Reshaping a nanobody against ParE

The surface this nanobody covers on ParE, a plasmid stabilization system protein from Chitinophagaceae, is mostly helical, with a little strand, and mixes hydrophobic side chains with polar and charged ones. All structures and changes in binding here come from computation, not measurement.

Target sequence: MAYKIIYKKRFQKRLFKLLDYLKSAWGEEVADEFIIRLQKRLQTLSKQPYIGAPSSVIKPVRSILITKHNRLYYRIKDDTIEVLNMYDTRRHPRKSIYL

Starting nanobody: DVQLVESGGGSVQAGGSLRLSCAASGKTDDIFAMGWFRQAPGKEREGVAAGWTRTSKTYYADSVKGRFTVSLDNAENTVYLQMNSLKPEDTALYYCAAAVNFNTEVLNPRIYSYWGQGTQVTVSS

Backbone model:
Amino acid sequence: MAYKIIYKKRFQKRLFKLLDYLKSAWGEEVADEFIIRLQKRLQTLSKQPYIGAPSSVIKPVRSILITKHNRLYYRIKDDTIEVLNMYDTRRHPRKSIYL
Amino acid sequence: DVQLVESGGGSVQAGGSLRLSCAASGKTDDIFAMGWFRQAPGKEREGVAAGWTRTSKTYYADSVKGRFTVSLDNAENTVYLQMNSLKPEDTALYYCAAAVNFNTEVLNPRIYSYWGQGTQVTVSS
């Protein structure tokens, strides 16, 4: 059975900022491709919640790539996946990996 | 703190067309999706068509694909529903809705926080 997914405010804020950036810098088609890929990754995650790489720093946190440049961070709590944040893999490898 | 005003409903014979519109006002910056939902007497409210405010991707119920087109005018915070080849089974109260908490299930009414009062669409045979 699929896990329920909830999305934290910090993730929502970063997603909105990224989509606005992609649309303005690269066009609507790039933003469309990103949201489609995000939907596919989240659908997979809901059925296979443990596929993400475990964090060596914060035990309950796991991550998966949405694209090679964007990594989604989440944790599993009971039957629920909590999507915590999203980071650019090139710009913040050692900063704020927690939220 | 988001208000939605629908217009464009009415009565039409089968095969006809109608265009619905819905303007959002208030604190609209957080709206990530807008959509159209409908409820026929004795039935549950169902998703008809929806789209994201920050992309051009749109989604449709199987029963309306090819006949209905949703479009968003982000500059005006307005969503439209062009309804063509209308059938008697399309008769329902149509609602505009806006979602402010991200979720990918954009045709699921449960993710929507703000709702219009509804506009009646009646399709006679």

Residues are numbered sequentially along each chain, not by an antibody scheme. Replacements are always in the binder, and the residues they touch are the target's. Each variant is built on the best design so far, called the reference.

1. Binder Ser56 hydrogen-bonds to target Asp32, Lys57 rests on Ile36, and Phe102 lies against Tyr7, Phe11, Gln12 and Leu15. Is S56T+K57R+F102G predicted to make a weaker binder? Result: Yes, much weaker. No reliable pose emerges. Glycine removes a broadly contacting ring, a plausible cause, though the three replacements cannot be separated.

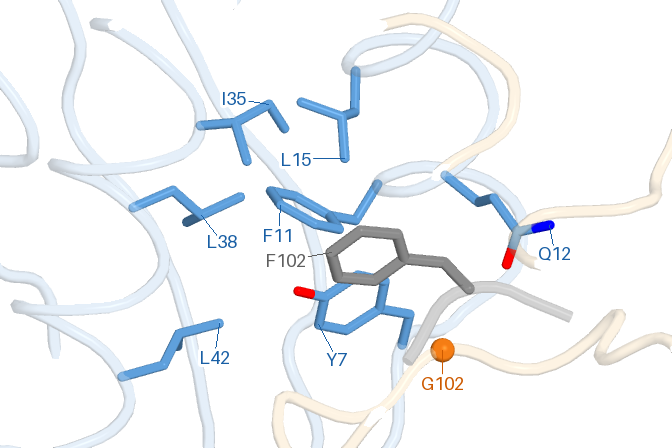
F102G near target Tyr7, Phe11, Gln12 and Leu15, with the old side chain gray, the new orange and the target blue. These views use one predicted model apiece and draw its polar contacts as dashes; the text counts only contacts that most of the models share.

2. Binder Tyr59 hydrogen-bonds to Gln39, while Asn103, beside the Phe102 ring, grazes Tyr7. In the model, does Y59Q+F102S+N103Y tighten or loosen the complex? Result: It loosens it greatly. The binder cannot be placed with confidence. A small, polar serine probably suits the hydrophobic patch poorly.

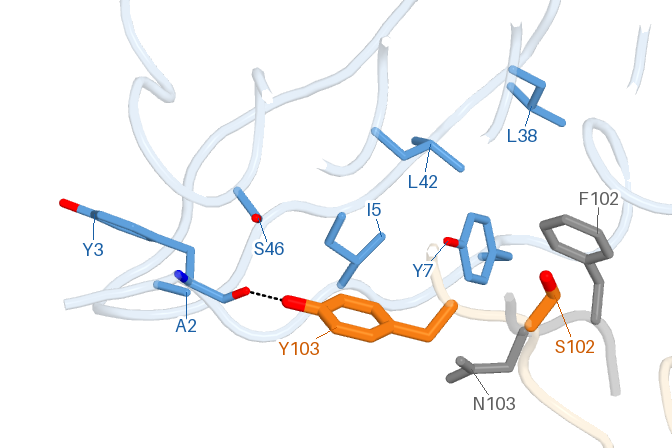
F102S and N103Y near target Tyr7, Leu38 and Leu42.

3. Binder Thr55 nestles among Leu19, Ala31, Asp32 and Ile35; Val100 and Asn103 only brush Gln12 and Tyr7. Is the interaction likely to be reinforced by T55R+V100I+N103S? Result: No, likely badly undermined. Arg55 misses Ala31, and binder Lys57 and Tyr59 stop packing against the target. A long, charged side chain may sit awkwardly in this largely nonpolar spot.

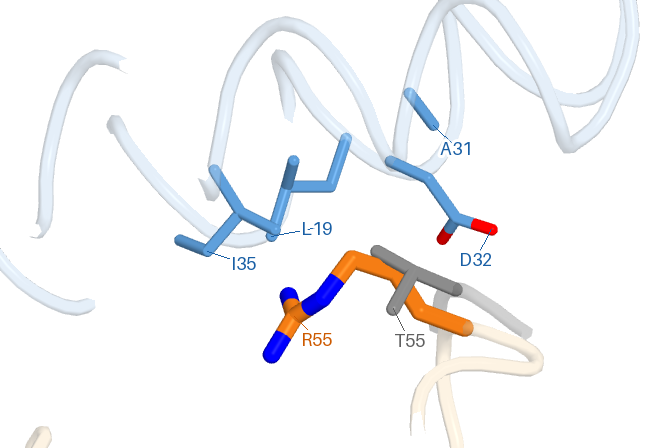
T55R with target Leu19, Ala31, Asp32 and Ile35.

4. Binder Ser56 touches Glu28 as well as Asp32, and Thr104 leans on Gln39. What is the predicted net effect of S56T+T104I on binding? Result: Essentially none. Thr56 retains a hydroxyl and both hydrogen bonds to Asp32. Ile104 also reaches Leu42, without evident benefit here, so the reference stays.

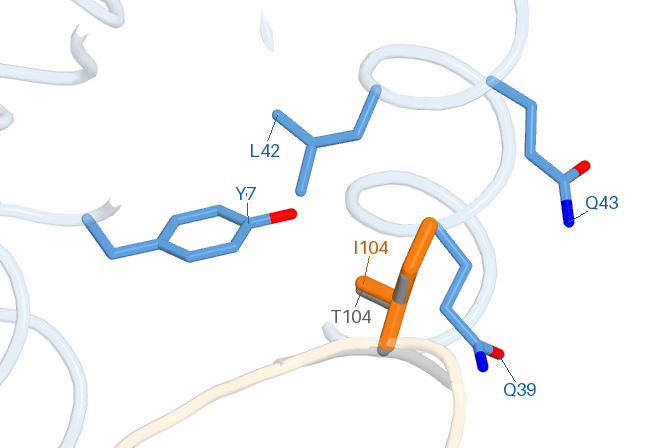
T104I with target Tyr7, Gln39, Leu42 and Gln43.

5. Binder Arg54 lies across Phe16 and Leu19 and forms a salt bridge with Asp20; Tyr59 holds Gln39, and Phe102 covers its hydrophobic patch. Is R54K+Y59F+F102K expected to weaken binding? Result: Yes, severely. The pose becomes uncertain. Placing a charge against Phe11 and Leu15 is probably costly, and position 59 also loses its hydroxyl.

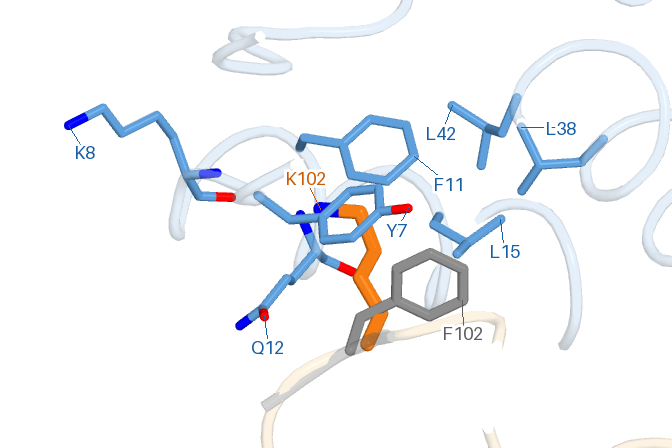
F102K, laid onto the reference pose, near target Tyr7, Phe11, Gln12 and Leu15.

6. Binder Arg54 pairs with Asp20, and Asn103 skims Tyr7. Does R54L+N103L tighten or loosen the modelled complex? Result: It loosens it sharply. Leu54 still meets Phe16, Leu19 and Asp20 but cannot form a salt bridge, and Leu103 has no lasting partner. Binder Phe102 gains Ile35 but loses Phe11, and Thr104 leaves Gln39, so the cost may be spread across the interface.

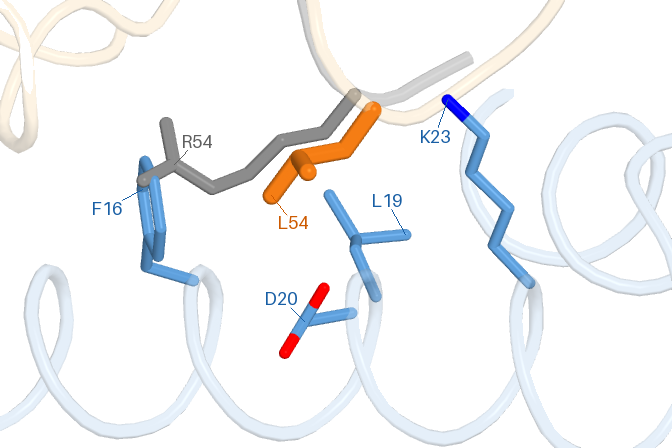
R54L with target Phe16, Leu19, Asp20 and Lys23.

7. Binder Arg54 and Tyr59 reach Asp20 and Gln39, while Asn103 sits at the edge of Tyr7. Is R54T+Y59S+N103L likely to reinforce the interaction? Result: No, it likely undermines it heavily. The model settles on no dependable arrangement. Threonine and serine are presumably too short to span the same gaps.

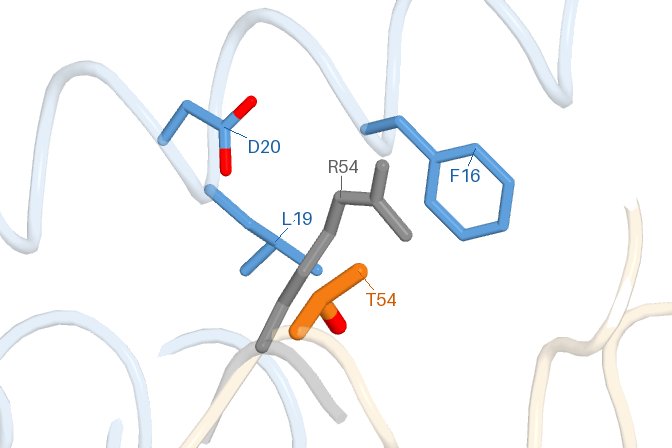
R54T near target Phe16, Leu19 and Asp20.

8. Binder Thr55 sits by Leu19 and Ile35, Asn103 near Tyr7, and Thr104 on Gln39. What net effect does T55L+N103D+T104R have on computed binding? Result: Little or none. Leu55 keeps the nonpolar partners but drops Asp32, Asp103 settles on Tyr7, and Arg104 touches Leu42 and hydrogen-bonds to Gln39 and Gln43. Binder Arg54 loses Leu19, so gains and losses may cancel. The reference stands.

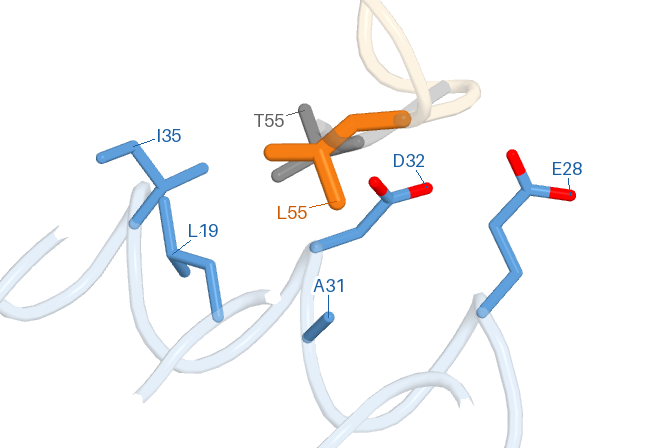
T55L with target Leu19, Glu28, Ala31, Asp32 and Ile35.

9. Binder Thr55 fits beside Ala31, and Tyr59 both packs against and hydrogen-bonds to Gln39. Does T55Y+Y59Q make this a weaker binder in the prediction? Result: Yes, far weaker. No convincing pose is found. A rigid ring may not fit where leucine does, or the loss of Tyr59 may be responsible.

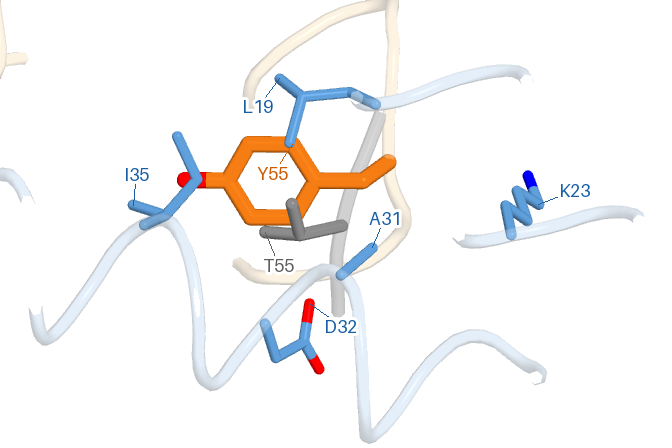
T55Y near target Leu19, Lys23, Ala31, Asp32 and Ile35.

10. Binder Trp52 rests on Ile35, Ser56 faces Glu28 and Asp32, and Asn101 grazes Gln12. In the model, does W52F+S56D+N101Q tighten or loosen the complex? Result: It loosens it. Phe52 adds Gln39 and Gln101 remains marginal. Asp56 loses the side-chain hydrogen bond and brings a negative charge close to both acidic residues, making repulsion a likely contributor.

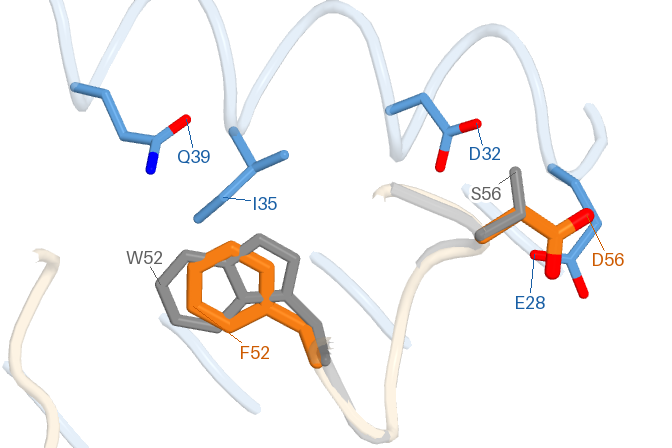
S56D and W52F with target Glu28, Asp32, Ile35 and Gln39.

11. Binder Tyr59 engages Gln39, and Phe102 spans Tyr7, Phe11, Gln12 and Leu15. Is the interaction likely to be reinforced by Y59L+F102M? Result: No, likely much undermined. Leu59 hardly reaches Gln39, and Met102 misses Phe11. Hydrophobicity alone seems insufficient at one or both positions.

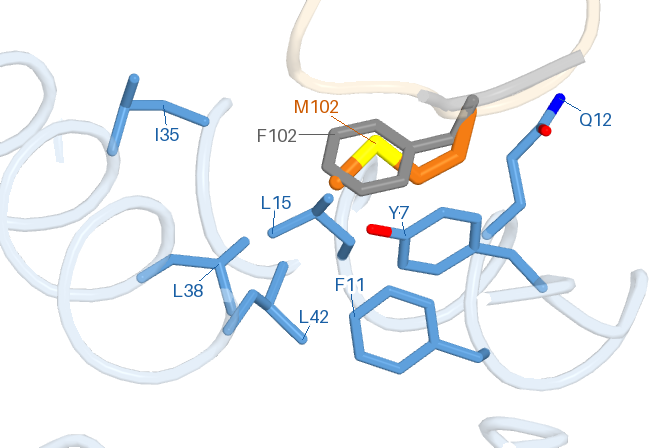
F102M with target Tyr7, Phe11, Gln12 and Leu15.

12. Binder Phe32 touches only Phe16, Thr55 lies among Leu19, Ala31, Asp32 and Ile35, and Ser56 bonds to Asp32. What is the expected net effect of F32W+T55V+S56T? Result: A net gain in binding. Trp32 spreads over Gln12, Leu15, Phe16 and Leu19, Val55 keeps the nonpolar contacts, and Thr56 preserves the hydrogen bonds. Fuller hydrophobic coverage probably helps, though the credit is shared. This becomes the reference.

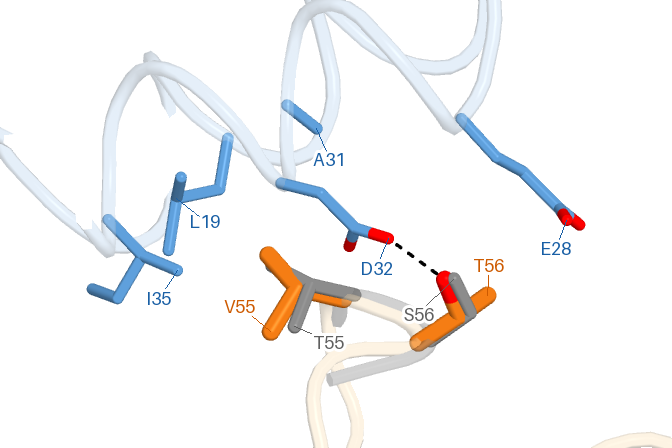
T55V and S56T with target Leu19, Glu28, Ala31, Asp32 and Ile35.

13. Binder Thr104 now packs against Gln39 with a backbone hydrogen bond; Ser113 has no regular partner. Is T104I+S113N predicted to make a weaker binder? Result: No, a stronger one. Ile104 keeps that bond and adds Leu42, while Asn113 stays clear of the target. The extra packing may help, but T104I brings no gain in variant 4, so the altered background or Asn113 could matter. Both replacements are carried forward.

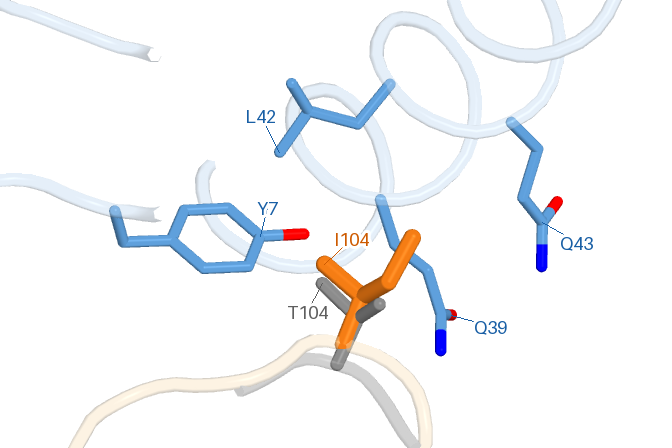
T104I with target Tyr7, Gln39, Leu42 and Gln43.

14. Binder Trp32 hydrogen-bonds to Gln12 and covers Leu15, Phe16 and Leu19; Asn101 bonds to Lys9; Phe102 now also reaches Ile35 and Leu38. Does W32F+N101Y+F102R tighten or loosen the modelled complex? Result: It loosens it drastically. The binder shifts: Arg102 moves to Phe16 and Asp20, where binder Arg54 loses its hold. Phe32 keeps only Phe16, and Tyr101 finds no stable partner. The hydrophobic patch apparently disfavors a charge.

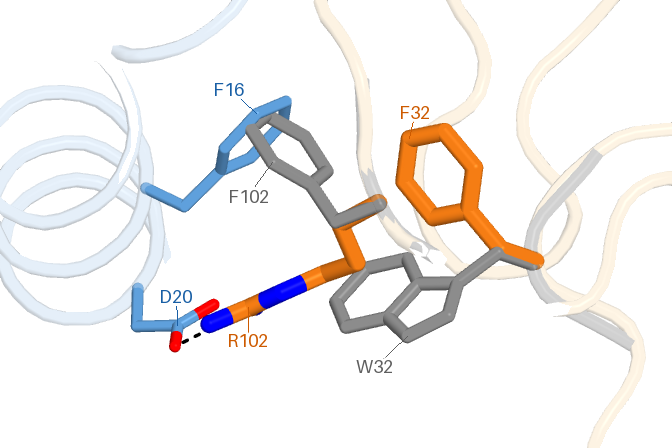
F102R and W32F with target Phe16 and Asp20, the old binder laid onto the new pose.

15. Neither binder Ala33 nor Ile111 stays in contact with the target. Is A33L+I111V likely to reinforce the interaction? Result: Yes, likely reinforced. The new residues make no lasting contact either. Binder Trp52 gains Gln39, Asn101 bonds to Gln12 and Ile104 reaches Gln43, although Arg54 loses its salt bridge. Direct contacts cannot explain the gain; repositioned loops might. This is the new reference.

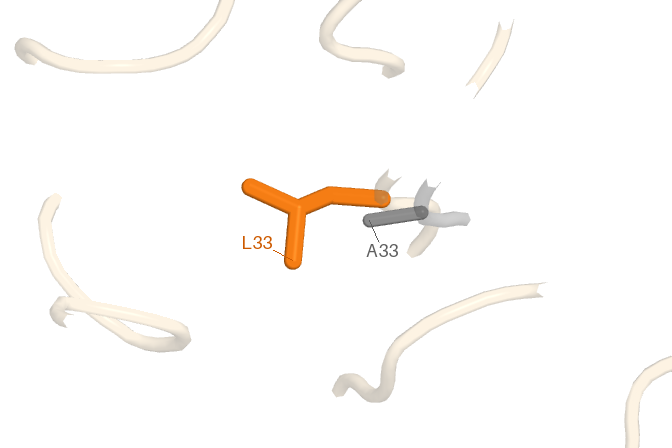
A33L, with no target residue close enough to be drawn.

16. Binder Phe102 bridges the Phe11 region and Ile35 and Leu38, while Asn103 rests on Tyr7. What is the computed net effect of F102L+N103T? Result: A large loss in binding. Leu102 no longer reaches Ile35 or Leu38, Thr103 merely brushes Tyr7, and binder Trp32 loses Leu19. Leucine seems too small to stand in for the ring.

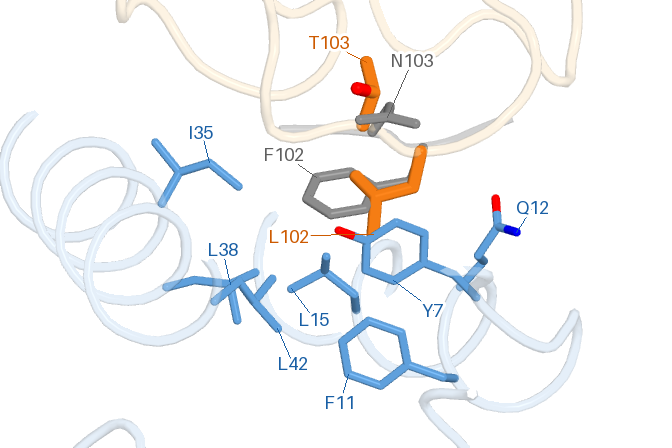
F102L and N103T with target Tyr7, Phe11, Gln12, Leu15, Ile35 and Leu38.

17. Binder Ile104 touches Gln39, Leu42 and Gln43; Glu105 and Val111 have no steady partners. Is I104T+E105L+V111I expected to weaken binding? Result: Yes, it weakens it. Thr104 retains only packing against Gln39, and positions 105 and 111 remain out of contact. This fits a benefit from isoleucine in this background, without isolating it.

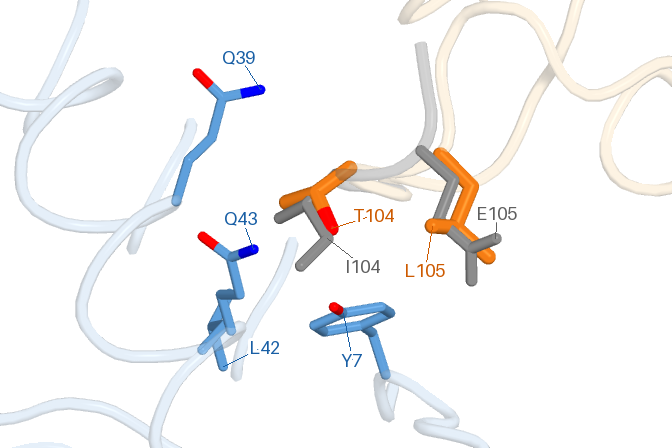
I104T and E105L with target Tyr7, Gln39, Leu42 and Gln43.

18. Binder Trp32 covers Gln12, Leu15, Phe16 and Leu19, and Thr56 hydrogen-bonds to Asp32. In the model, does W32N+T56R tighten or loosen the complex? Result: It loosens it. Asn32 touches only Phe16. Arg56 trades its side-chain bond to Asp32 for a salt bridge with Glu28, and binder Arg54 regains Asp20. These charge pairs apparently cannot repay the lost packing.

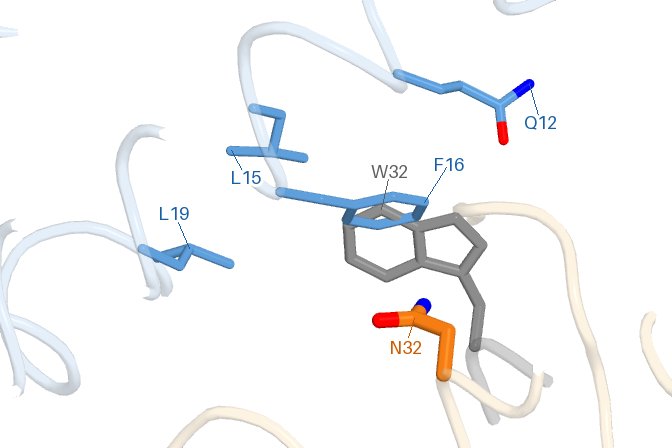
W32N with target Gln12, Leu15, Phe16 and Leu19.

The best design is variant 15, carrying F32W+A33L+T55V+S56T+T104I+I111V+S113N. It is predicted to bind far better than the starting nanobody, with a confidently modelled interface.

Final sequence: DVQLVESGGGSVQAGGSLRLSCAASGKTDDIWLMGWFRQAPGKEREGVAAGWTRVTKTYYADSVKGRFTVSLDNAENTVYLQMNSLKPEDTALYYCAAAVNFNIEVLNPRVYNYWGQGTQVTVSS

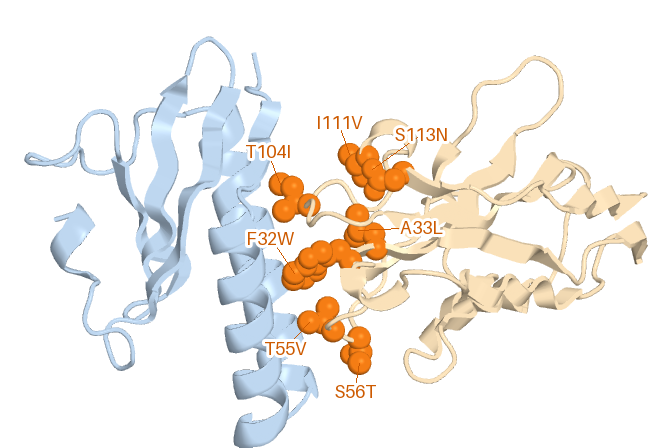
The final complex, with the target pale blue, the binder pale orange and side chains that differ from the start as orange spheres.

So what does this target want? Remembering that replacements always come in groups, the predictions favor aromatic coverage of its hydrophobic face: binder Phe102 against Tyr7, Phe11, Leu15, Ile35 and Leu38, and Trp32 across Leu15, Phe16 and Leu19, both also hydrogen-bonding to Gln12. They favor compact, nonpolar Val55 beside Ala31, a hydroxyl at 56 for target Asp32, and Ile104 against Leu42. They also favor keeping binder Trp52 on Ile35, Tyr59 on Gln39 and Arg54 over Phe16 and Leu19, although its salt bridge appears dispensable.

The predictions argue against replacing Phe102, shrinking Trp32, putting arginine or tyrosine at 55, or placing a charge at 56, especially a negative one facing target Glu28 and Asp32.